Side-chain requirements of a nanobody directed at a Thermodesulfobium peptidase domain

A site made of β-strands and a charged loop poses a mixed chemical problem: backbone groups need hydrogen-bond partners, nonpolar side chains need cover, and charges must be paired or left in water. The site studied here belonged to a peptidase S24 and S26 domain protein from Thermodesulfobium, and the binder was a 126-residue nanobody. Every structure and every effect on binding described below came from computation, and none from experiment.

Target sequence: MQRTGFPSPARNYEKLDLDFNKLLIDSPSSTFFFKTKRDYKELGLKNGDIIIVDRSKNPKKSVLSVVLLDGRLTIKDTSDIKPETEIFGKITYVIRKL

Starting nanobody: QVQLVESGGGLVQAGGSLRLSCAVSGRLSSTDDVGWFRQAPGKEREFVATINWSSGSALYADSVKGRFTISRDTAKNMVFLQMNSLKIEDTALYYCAVDTNEDIFPQDLLLAYDYWGQGTQVTVSS

A model of the two together, with the target as the first chain:
């Protein structure tokens, strides 16, 4: 049975929101993008991964974060850093092109 | 551990050419990038060009493509910026910088570079 008039726009409201900016970015002013330059085998990261970081989020126990060590940014699990280590921000997403 | 000294700035007429030099003190590795940035009065610092120390692969800002050429001399530990067809809009303080981070590369290039020189002034007159 065909619908008269035009296609139903109501079906678009039932779709998953696939606007990746809205999906991935809660706060644009606090969101930063990185790309890894090496593997982090113990963290399950590979060279070339895209890392999305949100500085507005307070990393709690045992999460991946970008941290400042010896004047350089890198990735650590927060369970593996000293309490005085400066945290740049929490990693919210890892994106890998296969 | 890395020190950078820029030279070669000066006053030049529009359409002219100028060559900037950056002397790098310290050891650079295969993953290091050396870049040129600039800051005009009242504006934020902006990317101009970068070169990978090992491969010599270069990347340019759209505003300078075809006019500027970045190069390096690994034997002399130097990086150069050849600036041709200069425009008044190219007037700025030009900085040499090094990205020595072996772990991650931020999309914001100003976050990537951890050692900076003092800058050399380029003034383009009409």
């Amino acid at each position: 049975m065909q619908r008269t008039g035009f296609p139903s726009p109501a079906r678009n409201y039932e779709k998953l929101d696939l606007d990746f900016n809205k999906l991935l970015i809660d706060s644009p002013s606090s969101t930063f993008f990185f790309k890894t330059k090496r593997d982090y085998k113990e963290l399950g990261l590979k060279n070339g991964d895209i890392i999305i970081v949100d500085r507005s989020k307070n990393p709690k126990k045992s999460v991946l974060s970008v941290v400042l060590l010896d004047g350089r940014l890198t990735i650590k699990d927060t369970s593996d850093i000293k309490p005085e280590t400066e945290i740049f921000g929490k990693i919210t997403y890892v994106i890998r092109k296969l | 551990q890395v020190q950078l000294v820029e030279s070669g700035g000066g006053l030049v007429q529009a359409g002219g050419s100028l060559r900037l030099s950056c002397a790098v003190s310290g050891r650079l590795s295969s993953t290091d990038d050396v870049g040129w940035f600039r800051q005009a009065p009242g504006k934020e610092r902006e990317f101009v060009a970068t070169i990978n120390w090992s491969s010599g692969s270069a990347l340019y800002a759209d505003s300078v493509k075809g006019r500027f050429t970045i190069s390096r001399d690994t034997a002399k530990n130097m990086v150069f910026l050849q600036m041709n067809s200069l425009k008044i809009e190219d007037t700025a303080l030009y900085y040499c910088a090094v990205d020595t981070n072996e772990d991650i590369f931020p999309q914001d290039l100003l976050l990537a570079y951890d050692y900076w020189g003092q800058g050399t002034q380029v003034t383009v007159s009409s």

Residues were numbered sequentially along each chain, without an antibody scheme. The target presented two strand segments, Phe32 to Thr36 and Arg72 to Ile75, together with strand residue Val66 and loop residues Lys37, Arg38 and Tyr40. The starting nanobody met them through CDR3, which held every edited position unless otherwise stated. Each trial was made on, and compared with, the best design so far, called the working design.

Predicted affinity after p.Phe105Tyr stood below that of the working design. Phe105 had paired backbone to backbone with target Lys35 and rested against target Lys37, whereas the tyrosine variant could not be placed with confidence. The added hydroxyl may have been hard to accommodate, although the contacts did not show why. Phenylalanine was retained.

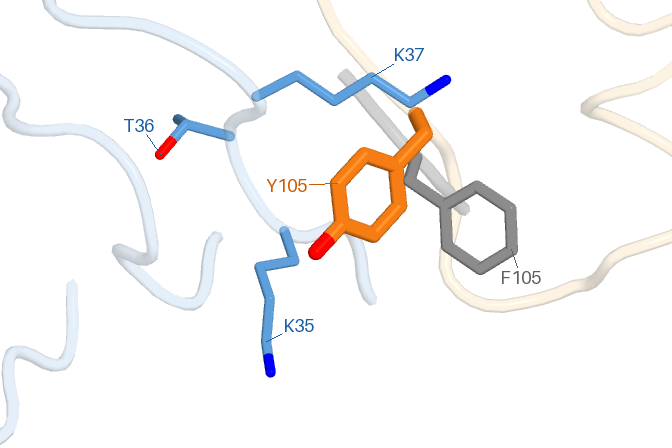
Close-up of p.Phe105Tyr laid onto the earlier pose near target Lys35, Thr36 and Lys37, with the old side chain gray, the new one orange and target residues blue. Dashes in these pictures mark polar contacts in a single prediction; the text goes by what most predictions agree on, which may be fewer bonds.

With p.Thr100Trp, modelled binding went down sharply. Thr100 had made a hydrogen bond to target Arg72, and the variant yielded no reliable complex. A large indole probably did not fit where a small polar residue had lain beside the arginine, and the edit was discarded.

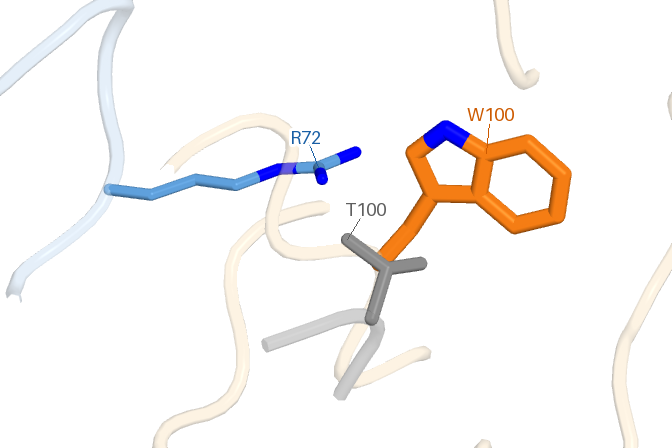
Close-up of p.Thr100Trp laid onto the earlier pose, with target Arg72.

For p.Asp103Trp, the computed verdict was a severely impaired binder. Asp103 had formed a backbone pairing with target Lys37, a salt bridge with Arg38, and both a hydrogen bond and a packing contact with Thr74. Tryptophan removed the charge and added much bulk, either of which could explain why its binding mode was uncertain. Aspartate stayed.

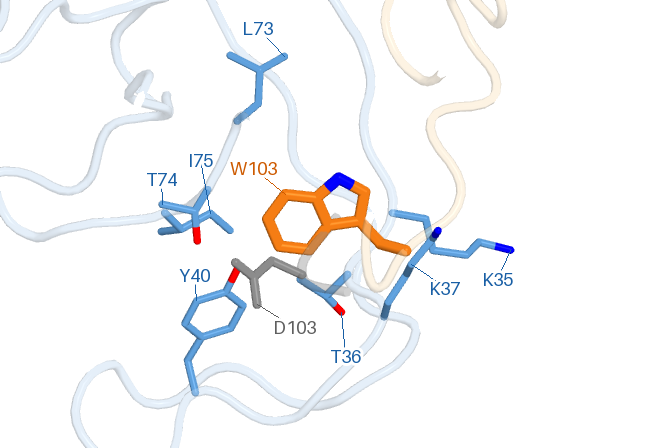
Close-up of p.Asp103Trp laid onto the earlier pose, with target Lys35 to Lys37, Tyr40 and Leu73 to Ile75.

After p.Leu111Ile, expected affinity lay far below that of the working design. Leu111 had packed against target Phe32, and its isomer left the complex without a dependable model. Moving the branch closer to the backbone may have disturbed the shape of CDR3, since one lost contact seemed too little to explain so large an effect. Leucine was kept.

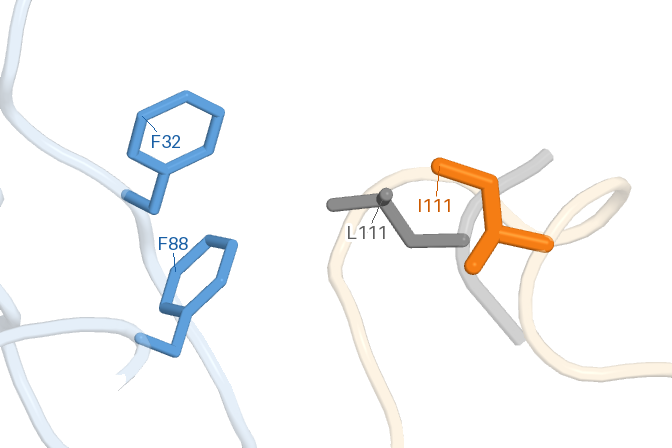
Close-up of p.Leu111Ile with target Phe32 and Phe88.

Making p.Asp103Pro lowered predicted binding greatly. No trustworthy arrangement replaced the aspartate's contacts with target Lys37, Arg38 and Thr74. Proline has neither a carboxylate nor a backbone NH, so it plausibly compromised side-chain and main-chain bonding together. The edit was not taken forward.

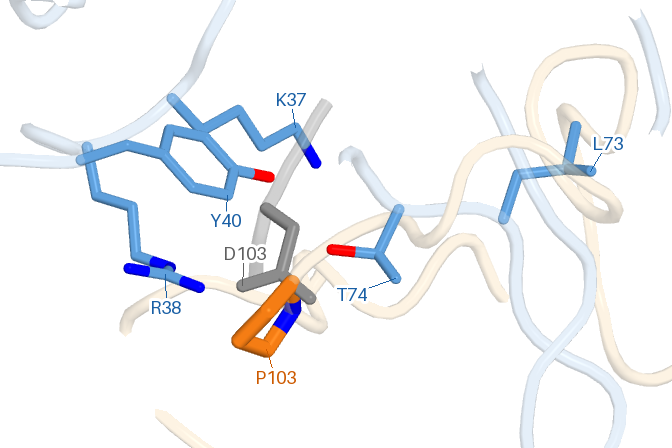
Close-up of p.Asp103Pro laid onto the earlier pose, with target Lys37, Arg38, Tyr40, Leu73 and Thr74.

The p.Ile104Tyr variant was computed to be a much poorer binder. Ile104 had sat among target Phe34, Thr36, Tyr40, Val66, Leu73, Thr74 and Ile75, a largely nonpolar pocket spanning both strand segments. The variant had no well-defined position on the target, which suggested that a pocket suited to a compact aliphatic group could not take a long ring with a polar tip. Isoleucine remained.

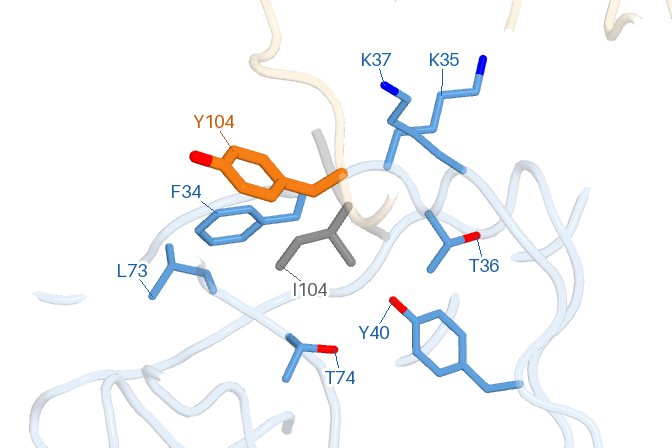
Close-up of p.Ile104Tyr with target Phe34 to Lys37, Tyr40, Leu73 and Thr74.

Modelled affinity following p.Asn101Gln was far lower than that of the working design. Asn101 had bonded through its backbone to target Lys37 and through its side chain to the backbone of target Leu73. Glutamine offered the same amide one methylene farther out, yet gave no credible complex. The bond to Leu73 probably demanded a precise reach, and asparagine was preserved.

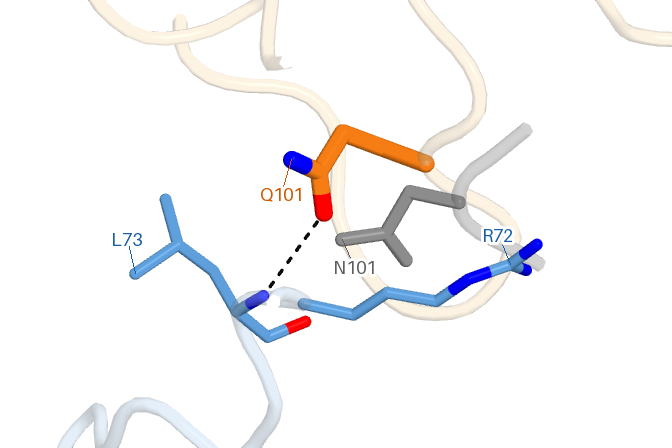
Close-up of p.Asn101Gln with target Arg72 and Leu73.

When p.Phe105Gln was made, predicted binding went up. Glutamine kept both the backbone pairing with target Lys35 and the packing against Lys37. Elsewhere, the backbone of nanobody Thr31 gained a hydrogen bond to target Lys37, while Leu111 lost its contact with target Phe32. An aromatic ring was evidently dispensable, and a flexible polar chain may have suited the lysine-rich surroundings better. This variant became the working design.

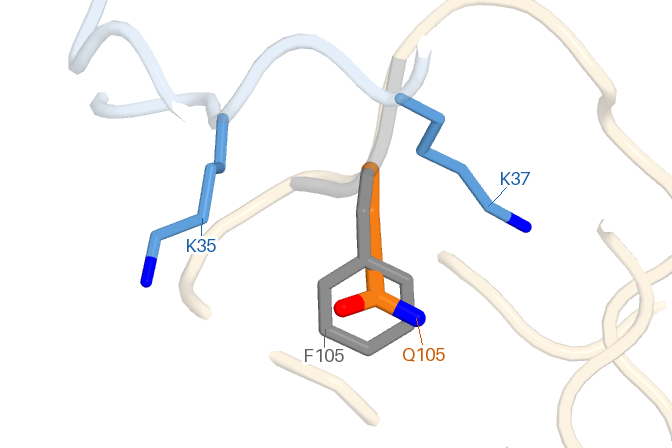
Close-up of p.Phe105Gln with target Lys35 and Lys37.

The computed verdict on p.Asp103Ala was a heavily impaired binder. The aspartate had engaged target Lys37, Arg38 and Thr74, but the alanine variant could not be positioned reliably. Because alanine is small and retains its backbone NH, this result pointed to the missing carboxylate as a sufficient cause. The edit was dropped.

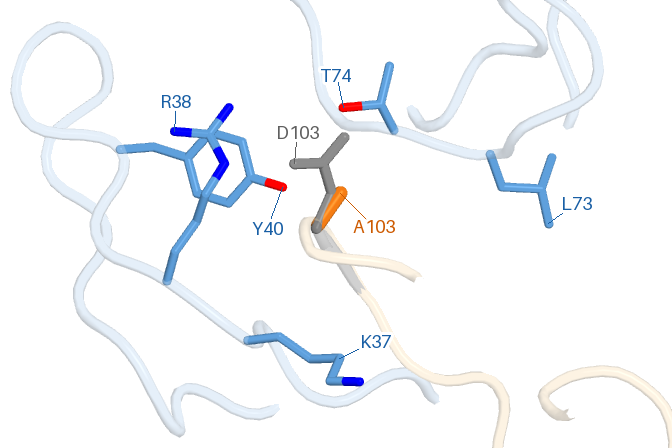
Close-up of p.Asp103Ala with target Lys37, Arg38, Tyr40, Leu73 and Thr74.

Expected affinity after p.Asn101Ser stood below that of the working design. Serine only grazed target Lys37, and the asparagine's hydrogen bonds to that residue and to target Leu73 were gone. A new salt bridge from nanobody Asp33 to target Lys37 did not make up the difference. Serine appeared too short where glutamine had appeared too long, so Asn101 stayed.

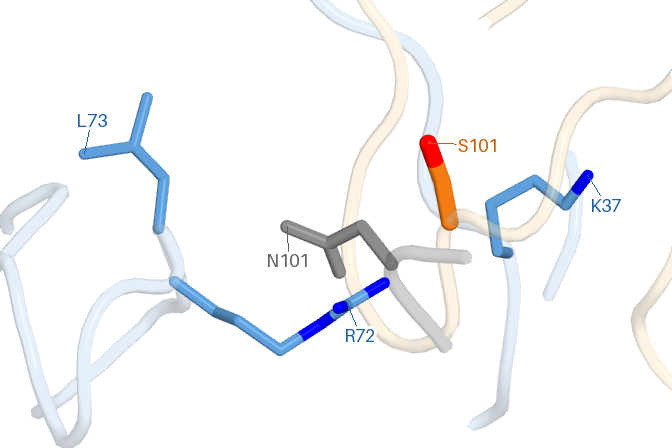
Close-up of p.Asn101Ser with target Lys37, Arg72 and Leu73.

With p.Thr31Ser, in CDR1, modelled binding stayed about where it was. Both residues formed a hydrogen bond to target Lys37 through their backbone, which probably explained why the threonine's methyl group mattered so little. The working design kept Thr31.

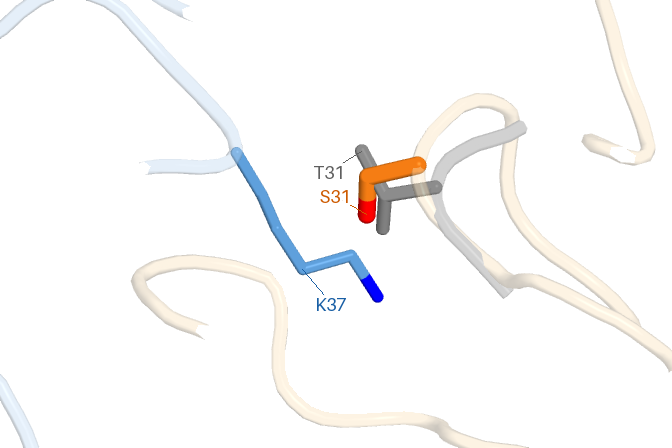
Close-up of p.Thr31Ser with target Lys37.

For p.Glu102Pro, the prediction was an improved binder. Glu102 had made only marginal contact with target Lys37, Arg38 and Arg72, forming no salt bridge despite its complementary charge. Proline packed against Arg72, although the backbone of nanobody Thr100 lost a hydrogen bond to that arginine. The ring may also have stiffened CDR3 in a shape suited to the site. The edit joined Gln105 in the working design.

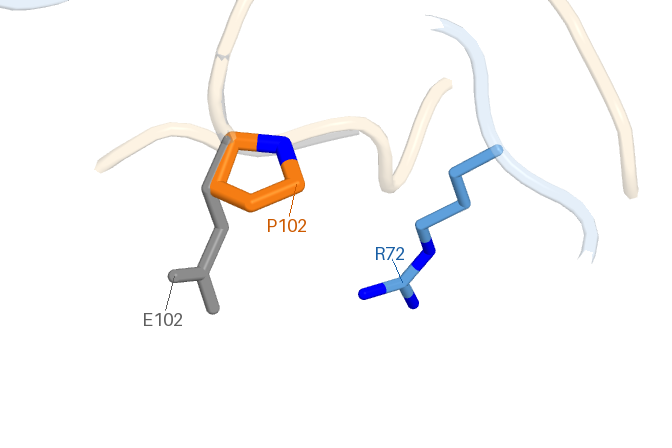
Close-up of p.Glu102Pro with target Arg72.

Computed affinity after p.Gln107Pro stood far below that of the working design. Proline still packed against target Phe33 but lost the glutamine's backbone hydrogen bond to it, as might be expected of a residue without an amide hydrogen. Nanobody Ile104 also lost contact with target Thr36 and Thr74, while Asp103 gained hydrogen bonds to target Tyr40. Breaking the strand-like pairing seemed to have shifted the loop in its pocket, and Gln107 was retained.

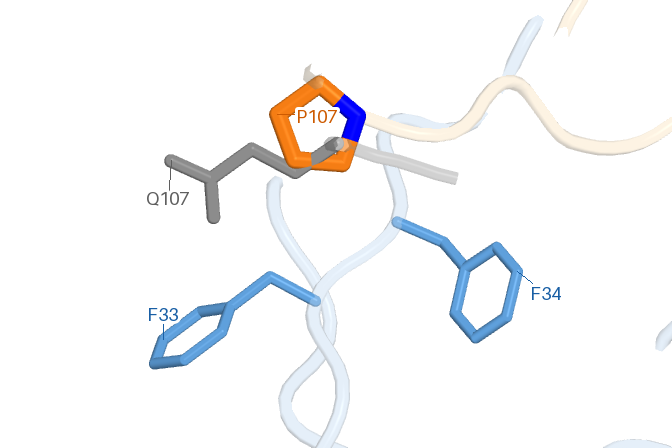
Close-up of p.Gln107Pro with target Phe33 and Phe34.

Introducing p.Asp103Gly reduced predicted binding steeply. Glycine kept the backbone pairing with target Lys37 and added a backbone bond to Tyr40, but the Arg38 salt bridge and the Thr74 contacts disappeared. Nanobody Asn101 also lost its bond to target Leu73, and new links from nanobody Asp33 and Asp99 to target Lys37 did not compensate. Backbone bonding alone thus seemed insufficient here, and aspartate was again kept.

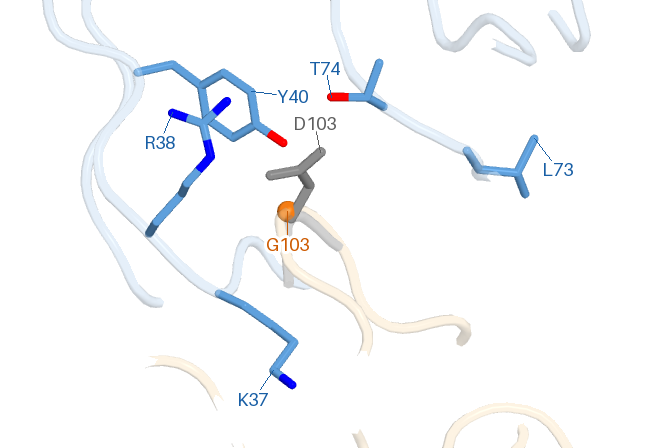
Close-up of p.Asp103Gly with target Lys37, Arg38, Tyr40, Leu73 and Thr74.

The p.Pro106Asn variant was modelled as a better binder. Asparagine packed against target Phe34 as proline had, and the neighbouring Gln107 now reached Phe34 too. No new hydrogen bond appeared, so the gain may have come from freeing the backbone to settle more closely along the target strand. Asn106 was carried forward with Pro102 and Gln105.

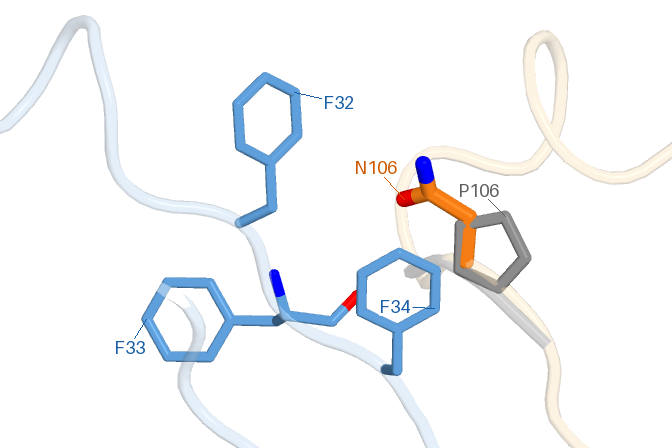
Close-up of p.Pro106Asn with target Phe32, Phe33 and Phe34.

After p.Gln105Phe, predicted affinity lay far below that of the working design. Gln105 had paired with target Lys35 and packed against Lys37, whereas restoring the original residue left the complex poorly determined. Phenylalanine had made those same contacts in the starting nanobody, so the size of the loss may have depended on the intervening edits at positions 102 and 106. Glutamine stayed.

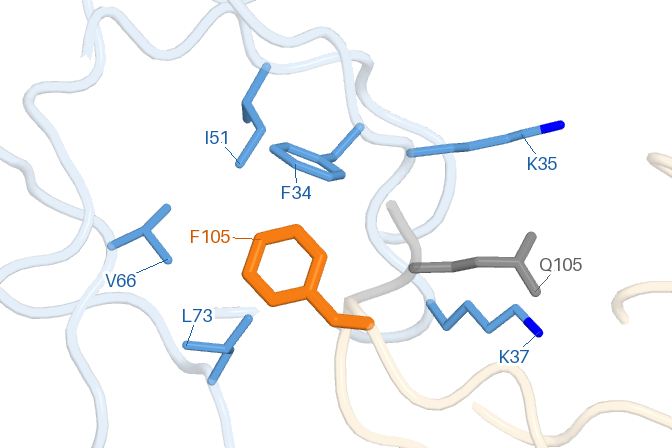
Close-up of p.Gln105Phe with target Phe34, Lys35, Lys37, Ile51, Val66 and Leu73.

Making p.Asn106Gln left computed binding essentially unchanged. Both amides packed against target Phe34, and a contact gained between nanobody Ile104 and target Tyr40 brought no clear benefit. Unlike position 101, this position seemed indifferent to an extra methylene. Asn106 was kept.

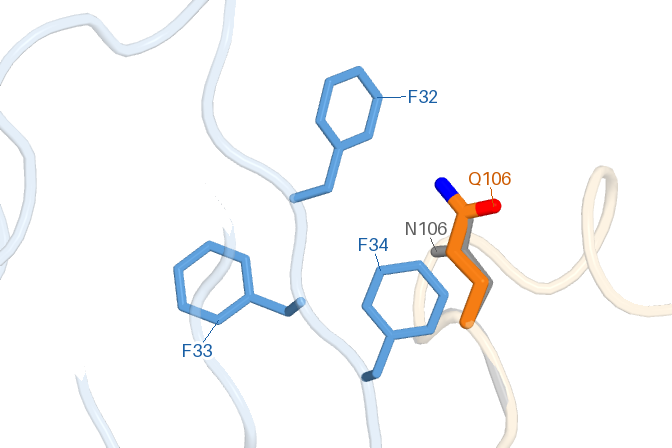
Close-up of p.Asn106Gln with target Phe32, Phe33 and Phe34.

The best design overall was therefore p.Glu102Pro + p.Phe105Gln + p.Pro106Asn. It was predicted to bind far better than the starting nanobody, and its interface was modelled with confidence.

Final nanobody: QVQLVESGGGLVQAGGSLRLSCAVSGRLSSTDDVGWFRQAPGKEREFVATINWSSGSALYADSVKGRFTISRDTAKNMVFLQMNSLKIEDTALYYCAVDTNPDIQNQDLLLAYDYWGQGTQVTVSS

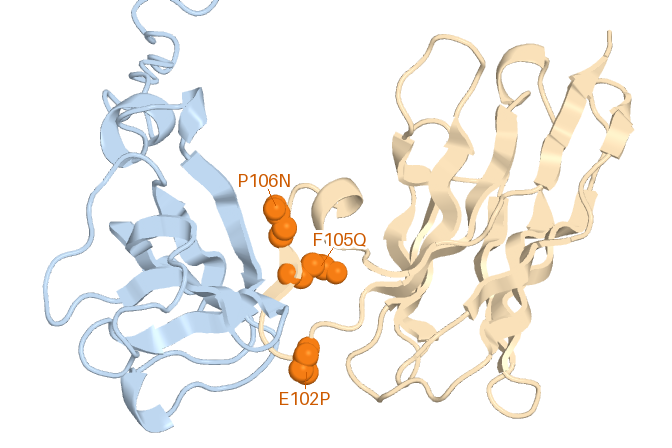
The whole final complex, with the target pale blue, the nanobody pale orange and the side chains that differ from the start shown as orange spheres.

Taken together, the predictions favoured a CDR3 that ran along the target strand, with the backbones of nanobody residues 103, 105 and 107 paired to target Lys37, Lys35 and Phe33. Three side chains appeared to anchor it. Ile104 filled the nonpolar pocket around target Phe34, Val66, Leu73 and Ile75. Asp103 supplied a carboxylate to target Thr74 and Arg38, and in the final design to Arg72 as well. Asn101 placed an amide at the right distance from the backbone of target Leu73. Nanobody Asp99 and the backbone of Thr31 gave target Lys37 further partners.

Around these anchors, the models preferred proline at nanobody position 102, against target Arg72, glutamine over an aromatic ring at 105, and an amide side chain over proline at 106. They disfavoured large rings at 100 and 104, a longer or shorter residue at 101, every tested replacement of Asp103, proline at 107 and isoleucine at 111. Above all, they favoured preserving the backbone pairing and the close fit of the anchors, with changes confined to the residues beside them.